# Side-chain changes in a minibinder against a DUF5050 domain-containing protein

The target is a DUF5050 domain-containing protein from Bacillota.

Target sequence: MEYGKVKNISFDKNILYIGDKNIVFEDEIFQVKIEDDKIYVLLDIKPKEKLTYDDCNNVFCYSGKGRKIWQIGVRPKGNPTVYTMINFDDKYLYANDFMGRRYYIDKNTGEIQGMMIAK

Starting binder sequence: MKEVIEILEFLYKYFFKFSKEEKFYIIWLVQREIQRAMRKSPKYTLEHAEERDRLGQAWYDAVFDDAPDEEIREIIKKLVELLKELA

The two are predicted to dock like this:
């Protein structure tokens, strides 16, 4: 259904609710952003010495029907940190870290297209 | 709720003394605490969550773009007002 916006979308702790579907994550959800039929999810990863693949790549996209579309692609340089905030404009999804990097992401594939550094 | 408001009032005055890297980290930690405090309120709605996210993004962007300090003070003030509405 192209009408993901007509279904109730909400979250509580580690559970994303899309209509009557529940998607359970390993970590608590920090942000959910909705763009048409795409639901972007950022997980809240606590600072720790050992970061897993999923900890570092803590951004996901689901459809309005609750199907997983992608997990954010790996960083080209393999910088082990976590994303802390997401937003989007007409062209890209953006994912920020706490070191002042902003990655811009292909909305359809989750692949990193580039990066900007805050000055 | 009162503890988070006190933290925000401290940051209203002292946020600008931190390094840029520290500022991004502080925004992240504080936004996590704001979200947790808001979810406990029986008045909490999706509109409140959207406004919290809007203000958090504005705060991050203001630091990223080196916006004037007063812009950041206004954002912090609006976050305090949002929390007081839910108290």
């Amino acid at each position: 259904m192209e009408y993901g916006k007509v279904k109730n979308i909400s979250f509580d702790k580690n559970i994303l609710y899309i209509g009557d579907k529940n998607i359970v994550f390993e970590d608590e959800i920090f942000q959910v952003k909705i763009e048409d039929d795409k639901i972007y999810v950022l997980l809240d990863i606590k600072p720790k010495e050992k970061l897993t693949y999923d900890d570092c790549n803590n951004v996901f996209c689901y459809s309005g029907k609750g199907r997983k579309i992608w997990q954010i692609g790996v960083r080209p340089k393999g910088n082990p940190t976590v994303y802390t905030m997401i937003n989007f404009d007409d062209k890209y999804l953006y994912a920020n870290d706490f070191m002042g990097r902003r990655y811009y992401i292909d909305k359809n594939t989750g692949e990193i297209q580039g990066m900007m550094i805050a000055k | 709720m009162k503890e988070v408001i006190e933290i925000l009032e401290f940051l209203y005055k002292y946020f600008f003394k931190f390094s840029k890297e520290e500022k991004f980290y502080i925004i992240w930690l504080v936004q996590r605490e704001i979200q947790r405090a808001m979810r406990k309120s029986p008045k909490y709605t999706l509109e409140h969550a959207e406004e919290r996210d809007r203000l958090g993004q504005a705060w991050y962007d203001a630091v990223f773009d080196d916006a004037p300090d007063e812009e950041i003070r206004e954002i912090i003030k609006k976050l305090v007002e949002l929390l007081k509405e839910l108290a």

All structures and binding outcomes described here are computed, and none is measured.

## Helix 2 of the binder

Consider Tyr25Met as the first trial. Relative to the starting design, which is the initial template, predicted affinity is about the same. Both side chains rest against target Phe98, suggesting that flexible methionine can supply this hydrophobic contact in place of a ring. The template keeps Tyr25.

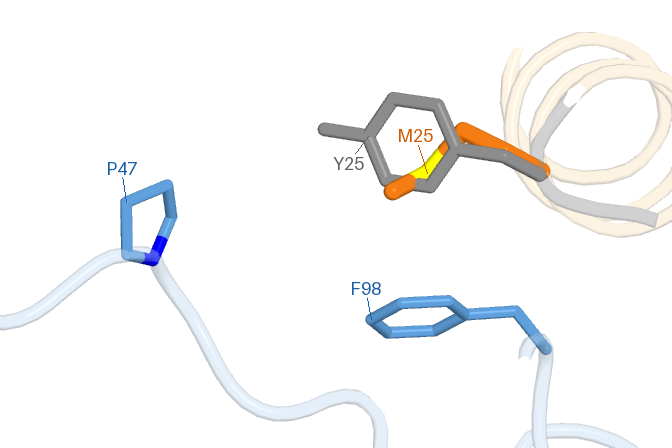
Tyr25Met beside target Pro47 and Phe98, with the old side chain in gray, the new one in orange and target residues in blue. These views use one predicted model apiece and draw its polar contacts as dashes; some don't hold up in repeat predictions, and the text doesn't count them.

Think of Lys20Asn with Gln35Asn as a large upgrade to predicted binding. Binder Asn35 settles against target Phe30, which Gln35 only grazes, while position 20 largely withdraws from target Lys119. Binder Arg39 also gains contact with target Phe11. A closer fit at Phe30 or less repulsion between lysines could be responsible, but neither change is tested alone. This variant becomes the template.

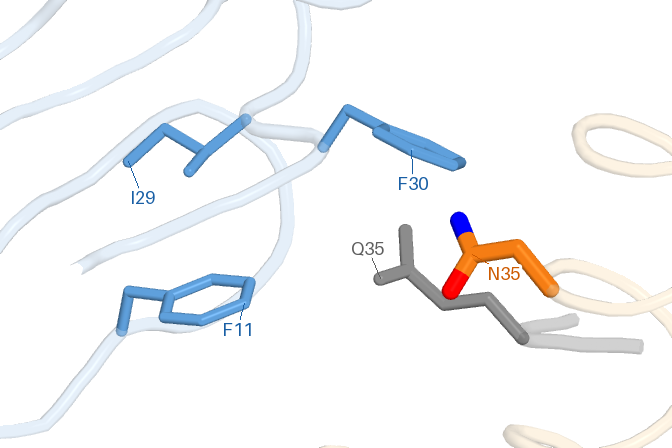
Gln35Asn with target Phe11, Ile29 and Phe30.

## Helix 3 against the target's strands

Once Tyr60Val is introduced, the binder is predicted to hold the target more loosely. The tyrosine lies against target Met85, Asn96 and Gly100 and hydrogen-bonds to the backbone of Asp97 and Arg101. Valine retains only the Asn96 contact and is probably too short to span this surface. Tyr60 stays.

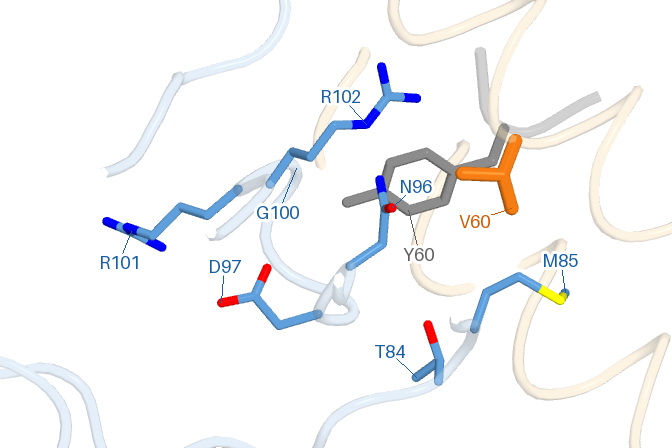
Tyr60Val with target Met85, Asn96, Asp97, Gly100 and Arg101.

Consider Phe64Leu. Predicted affinity falls far below that of the template. The phenylalanine contacts target Gly100, Arg102, Met116, Ile117 and Ala118, whereas the leucine variant cannot be placed reliably on the target. Hydrophobicity without a broad, flat ring appears insufficient here, and Phe64 is retained.

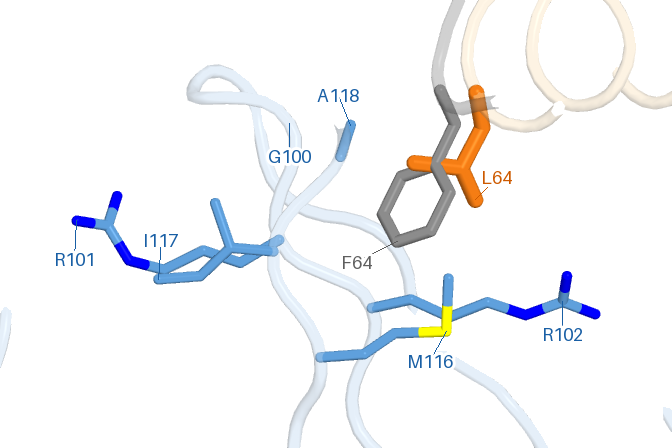
Phe64Leu with target Gly100, Arg102 and Met116 to Ala118.

Gln57Asn can be regarded as an upgrade to modelled binding. In the template, the glutamine only brushes the target. Asparagine hydrogen-bonds to target Gln31, Lys33 and the backbone of Ile86, and sits against Asn87. Shortening the side chain by one methylene seems to align its amide with these polar partners. Asn57 enters the template.

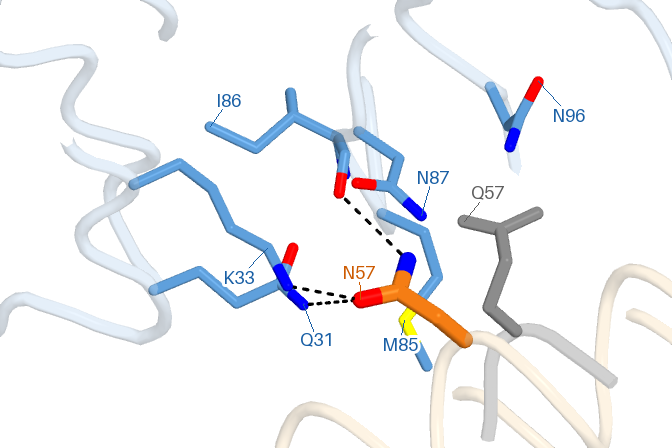
Gln57Asn with target Gln31, Lys33, Ile86 and Asn87.

When Tyr60Val is made on this updated template, predicted binding is again looser. Valine now touches both Met85 and Asn96 of the target, but lacks the tyrosine's hydrogen bond to the Asp97 backbone. Binder Asn35 also loses contact with target Phe30. A small branched side chain again seems a poor substitute for the ring, and the change is dropped.

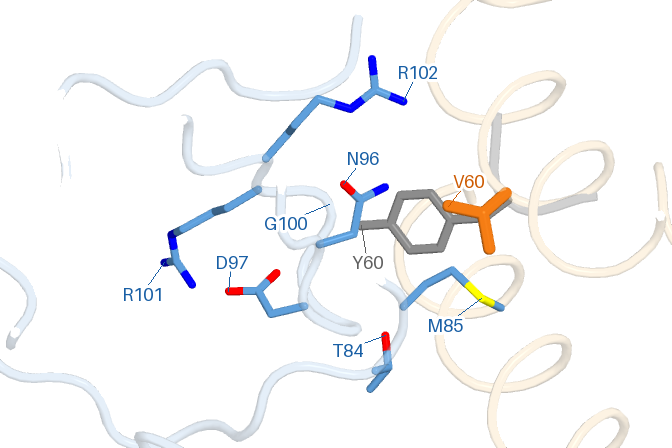
Tyr60Val with target Met85, Asn96 and Asp97.

Consider Arg36His together with Tyr60Phe. Relative to the template, computed affinity is lowered. Position 36 is marginal in both designs, skimming target Glu28 before and Asp44 after. Phenylalanine keeps the contacts with target Met85 and Asn96 and adds Gly100, but has no hydroxyl to offer the Asp97 backbone. The lost polarity may matter, although the effects of the two changes cannot be separated. Neither is kept.

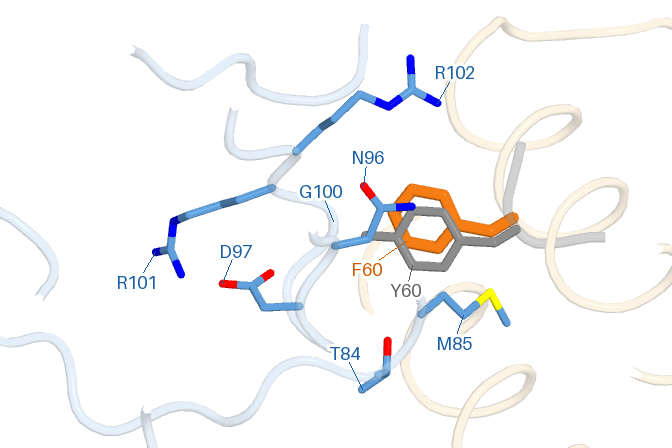
Tyr60Phe with target Met85, Asn96, Asp97 and Gly100.

Think of Tyr60His as roughly neutral for predicted binding. Histidine stays against target Met85 and Asn96 without bonding to the Asp97 backbone, so that particular hydrogen bond appears dispensable. What histidine shares with tyrosine is a flat ring with a polar group, which may suit this partly polar surface. The template keeps Tyr60.

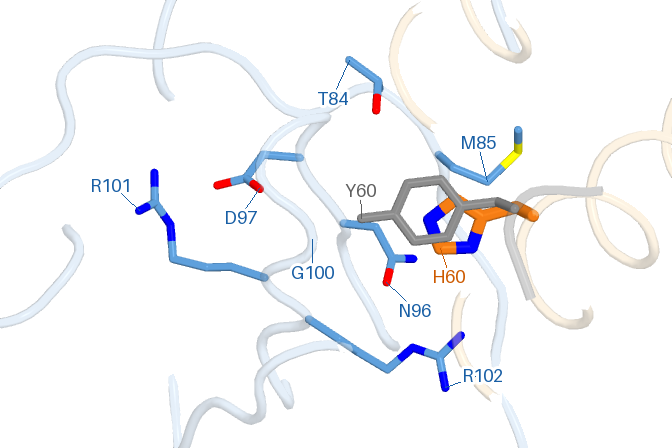
Tyr60His with target Met85, Asn96 and Asp97.

With Asp61Asn in place, the binder is expected to bind more weakly. The aspartate's salt bridge with target Arg102 becomes a hydrogen bond, and binder Asn57 loses its contacts with target Lys33 and Asn87. Because aspartate and asparagine are nearly the same size, the missing charge is the likely cause. Asp61 is retained.

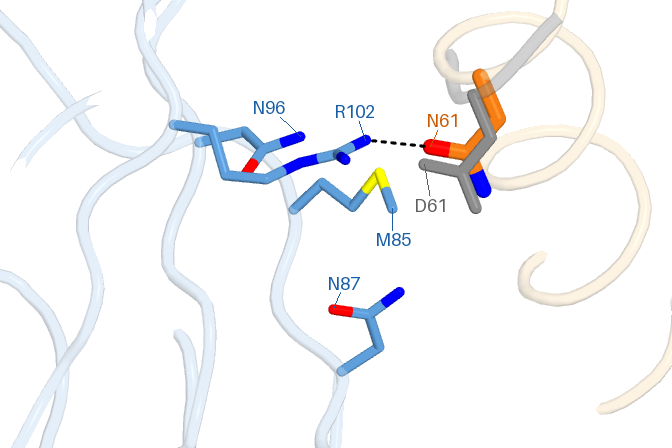
Asp61Asn with target Asn87, Asn96 and Arg102.

Consider Tyr60Arg. Predicted affinity drops sharply relative to the template. No dependable bound structure emerges to compare with the tyrosine's contacts at target Met85, Asn96 and Asp97. Arginine plausibly suffers both from lacking an aromatic ring and from bringing positive charge near target Arg101 and Arg102. The template is unchanged.

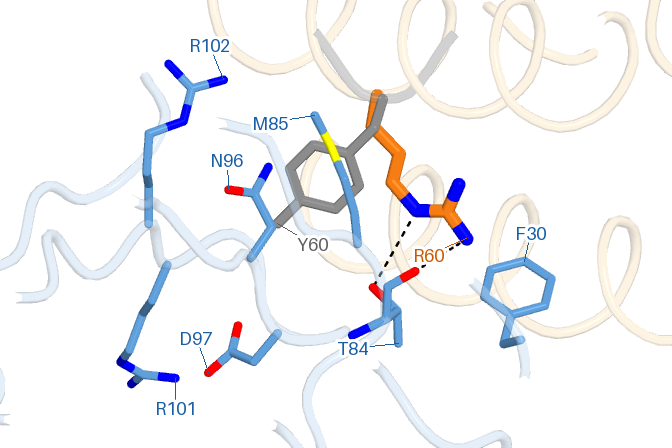
Tyr60Arg with target Met85, Asn96, Asp97, Arg101 and Arg102.

## Aromatic and polar positions on helices 2 and 3

Tyr25Leu amounts to a downgrade in predicted binding. Leucine still meets target Phe98, as tyrosine does, but binder Trp28 loses contact with target Pro47 and binder Arg32 with target Lys46. Since methionine is tolerated here in the starting design, leucine's branched shape is a likelier cause than the absence of a ring. Tyr25 stays.

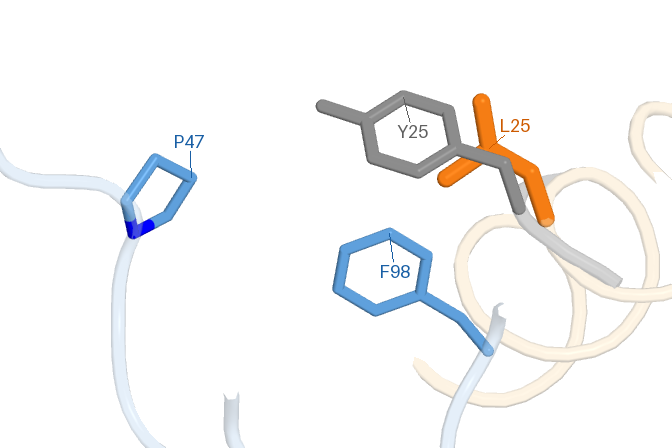
Tyr25Leu with target Pro47 and Phe98.

Once Asn57His is introduced, modelled binding is far looser. Histidine keeps the hydrogen bond to the backbone of target Ile86 and lies against Met85, Ile86 and Asn87, but the bonds to target Gln31 and Lys33 disappear. The binder's own Gln31 also loses contact with target Phe30 and Met85. Like glutamine, histidine may be too large to fit this polar network. Asn57 is retained.

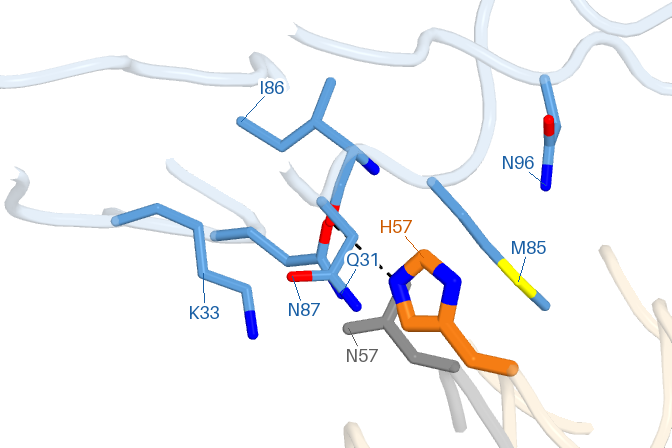
Asn57His with target Gln31, Lys33 and Met85 to Asn87.

Consider Trp28Leu combined with Arg39Gln. Predicted affinity is lower than the template's. The tryptophan spans target Pro47, Val82, Thr84 and Phe98, of which leucine reaches only Thr84. Glutamine gives up the arginine's salt bridge with target Glu28 and finds no lasting partner. Either loss could explain the result, and neither change is carried forward.

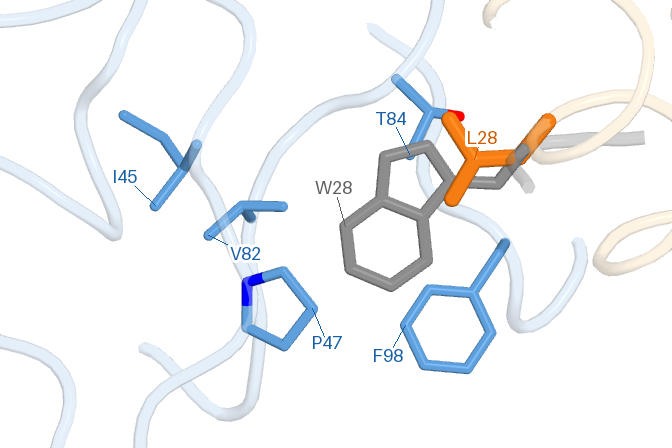
Trp28Leu with target Pro47, Val82, Thr84 and Phe98.

## Around the target's Phe98 loop and C-terminus

Think of Glu21Lys as an upgrade to computed binding. Both side chains only graze target Phe98, so the local contacts do not explain the gain. Elsewhere, binder Arg52 gains contact with target Phe30, and binder Asp53 with target Lys33. The charge reversal may therefore act indirectly. Lys21 joins the template.

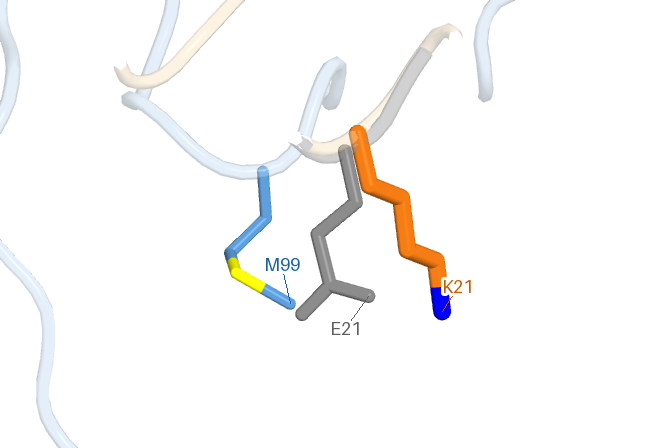
Glu21Lys with target Met99.

With Phe64His in place, the binder is predicted to bind less tightly. Histidine preserves the contacts with target Arg102, Met116, Ile117 and Ala118, and adds hydrogen bonds to the target backbone at Gly100, Met116 and Ala118. However, binder Arg52 and Asp53 lose contacts with target Phe30, Gln31 and Lys33. The new bonds may not repay the cost of burying a polar ring. Together with the leucine trial, this suggests that both aromatic shape and hydrophobicity count. Phe64 stays.

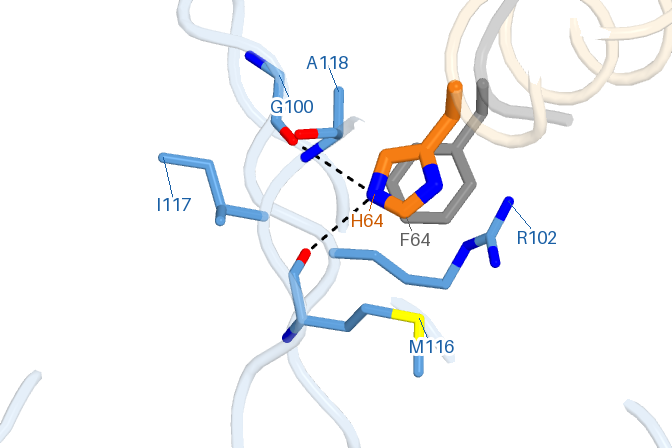
Phe64His with target Gly100, Arg102 and Met116 to Ala118.

Consider Lys17Arg, on helix 1 of the binder. Predicted affinity is essentially unchanged from the template. Neither side chain makes a persistent contact with the target, and the positive charge is conserved, which probably accounts for the lack of effect. The template keeps Lys17.

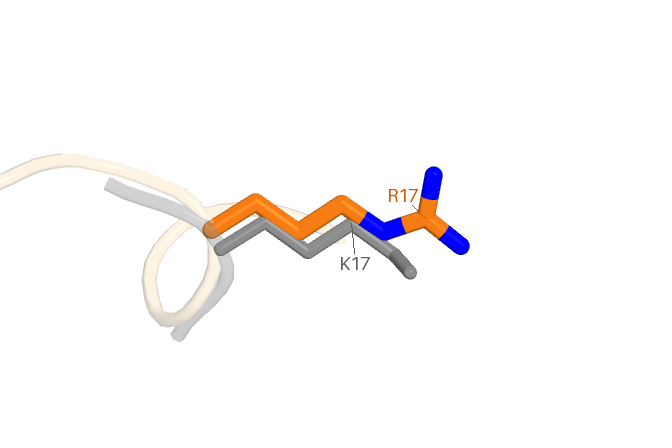
Lys17Arg, with no target residue near enough to be drawn.

Asn20Arg with Phe24Glu represents a large downgrade to predicted binding. In the template, binder Phe24 lies against target Phe98, Gly100 and Ala118, while binder Asn20 scarcely reaches target Lys119. The variant yields no trustworthy bound arrangement. A carboxylate on a nonpolar patch and an arginine near a lysine are both plausible penalties, but the trial cannot distinguish them. Both changes are discarded.

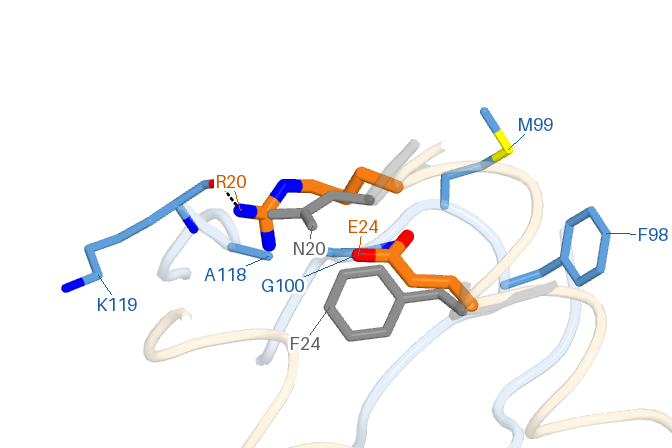
Asn20Arg and Phe24Glu with target Phe98, Gly100, Ala118 and Lys119.

## The interface as a whole

The best design carries Lys20Asn, Glu21Lys, Gln35Asn and Gln57Asn. It is predicted to bind far better than the starting design, and its interface is modelled with confidence.

Final binder sequence: MKEVIEILEFLYKYFFKFSNKEKFYIIWLVQREINRAMRKSPKYTLEHAEERDRLGNAWYDAVFDDAPDEEIREIIKKLVELLKELA

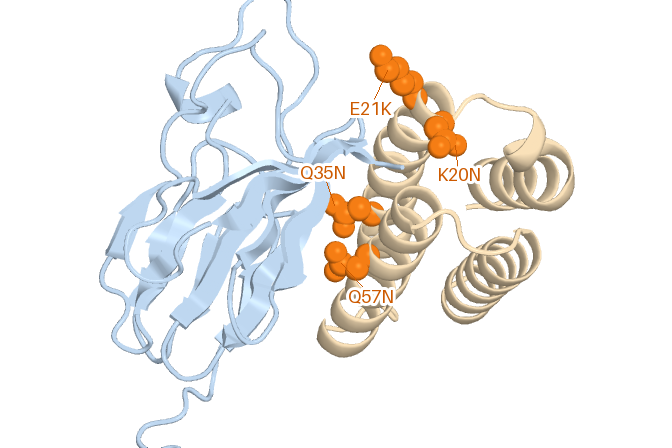
The final complex, with the target in pale blue, the binder in pale orange and the side chains that differ from the start as orange spheres.

On the binder's helix 2, the predictions favor a hydrophobic face of Phe24, Tyr25 and Trp28 around target Phe98, with methionine a tolerated alternative at position 25. Binder Arg32 and Arg39 add salt bridges to target Asp44 and Glu28, respectively. Support for Phe24, Trp28 and Arg39 comes only from contacts and paired changes, and Arg32 is untested. Asparagines at positions 20 and 35 are favored as a pair, and lysine is preferred to glutamate at 21.

On helix 3, the predictions favor a short amide at position 57 for target Gln31, Lys33 and Ile86, and a ring with a polar group at 60 for target Met85 and Asn96. They also favor a negative charge at 61 opposite target Arg102, and a nonpolar aromatic ring at 64 against target Met116 to Ala118.

The changes to avoid, by these predictions, are leucine or valine in place of the interface rings, histidine at 57 or 64, arginine at 60 and loss of the charge at 61.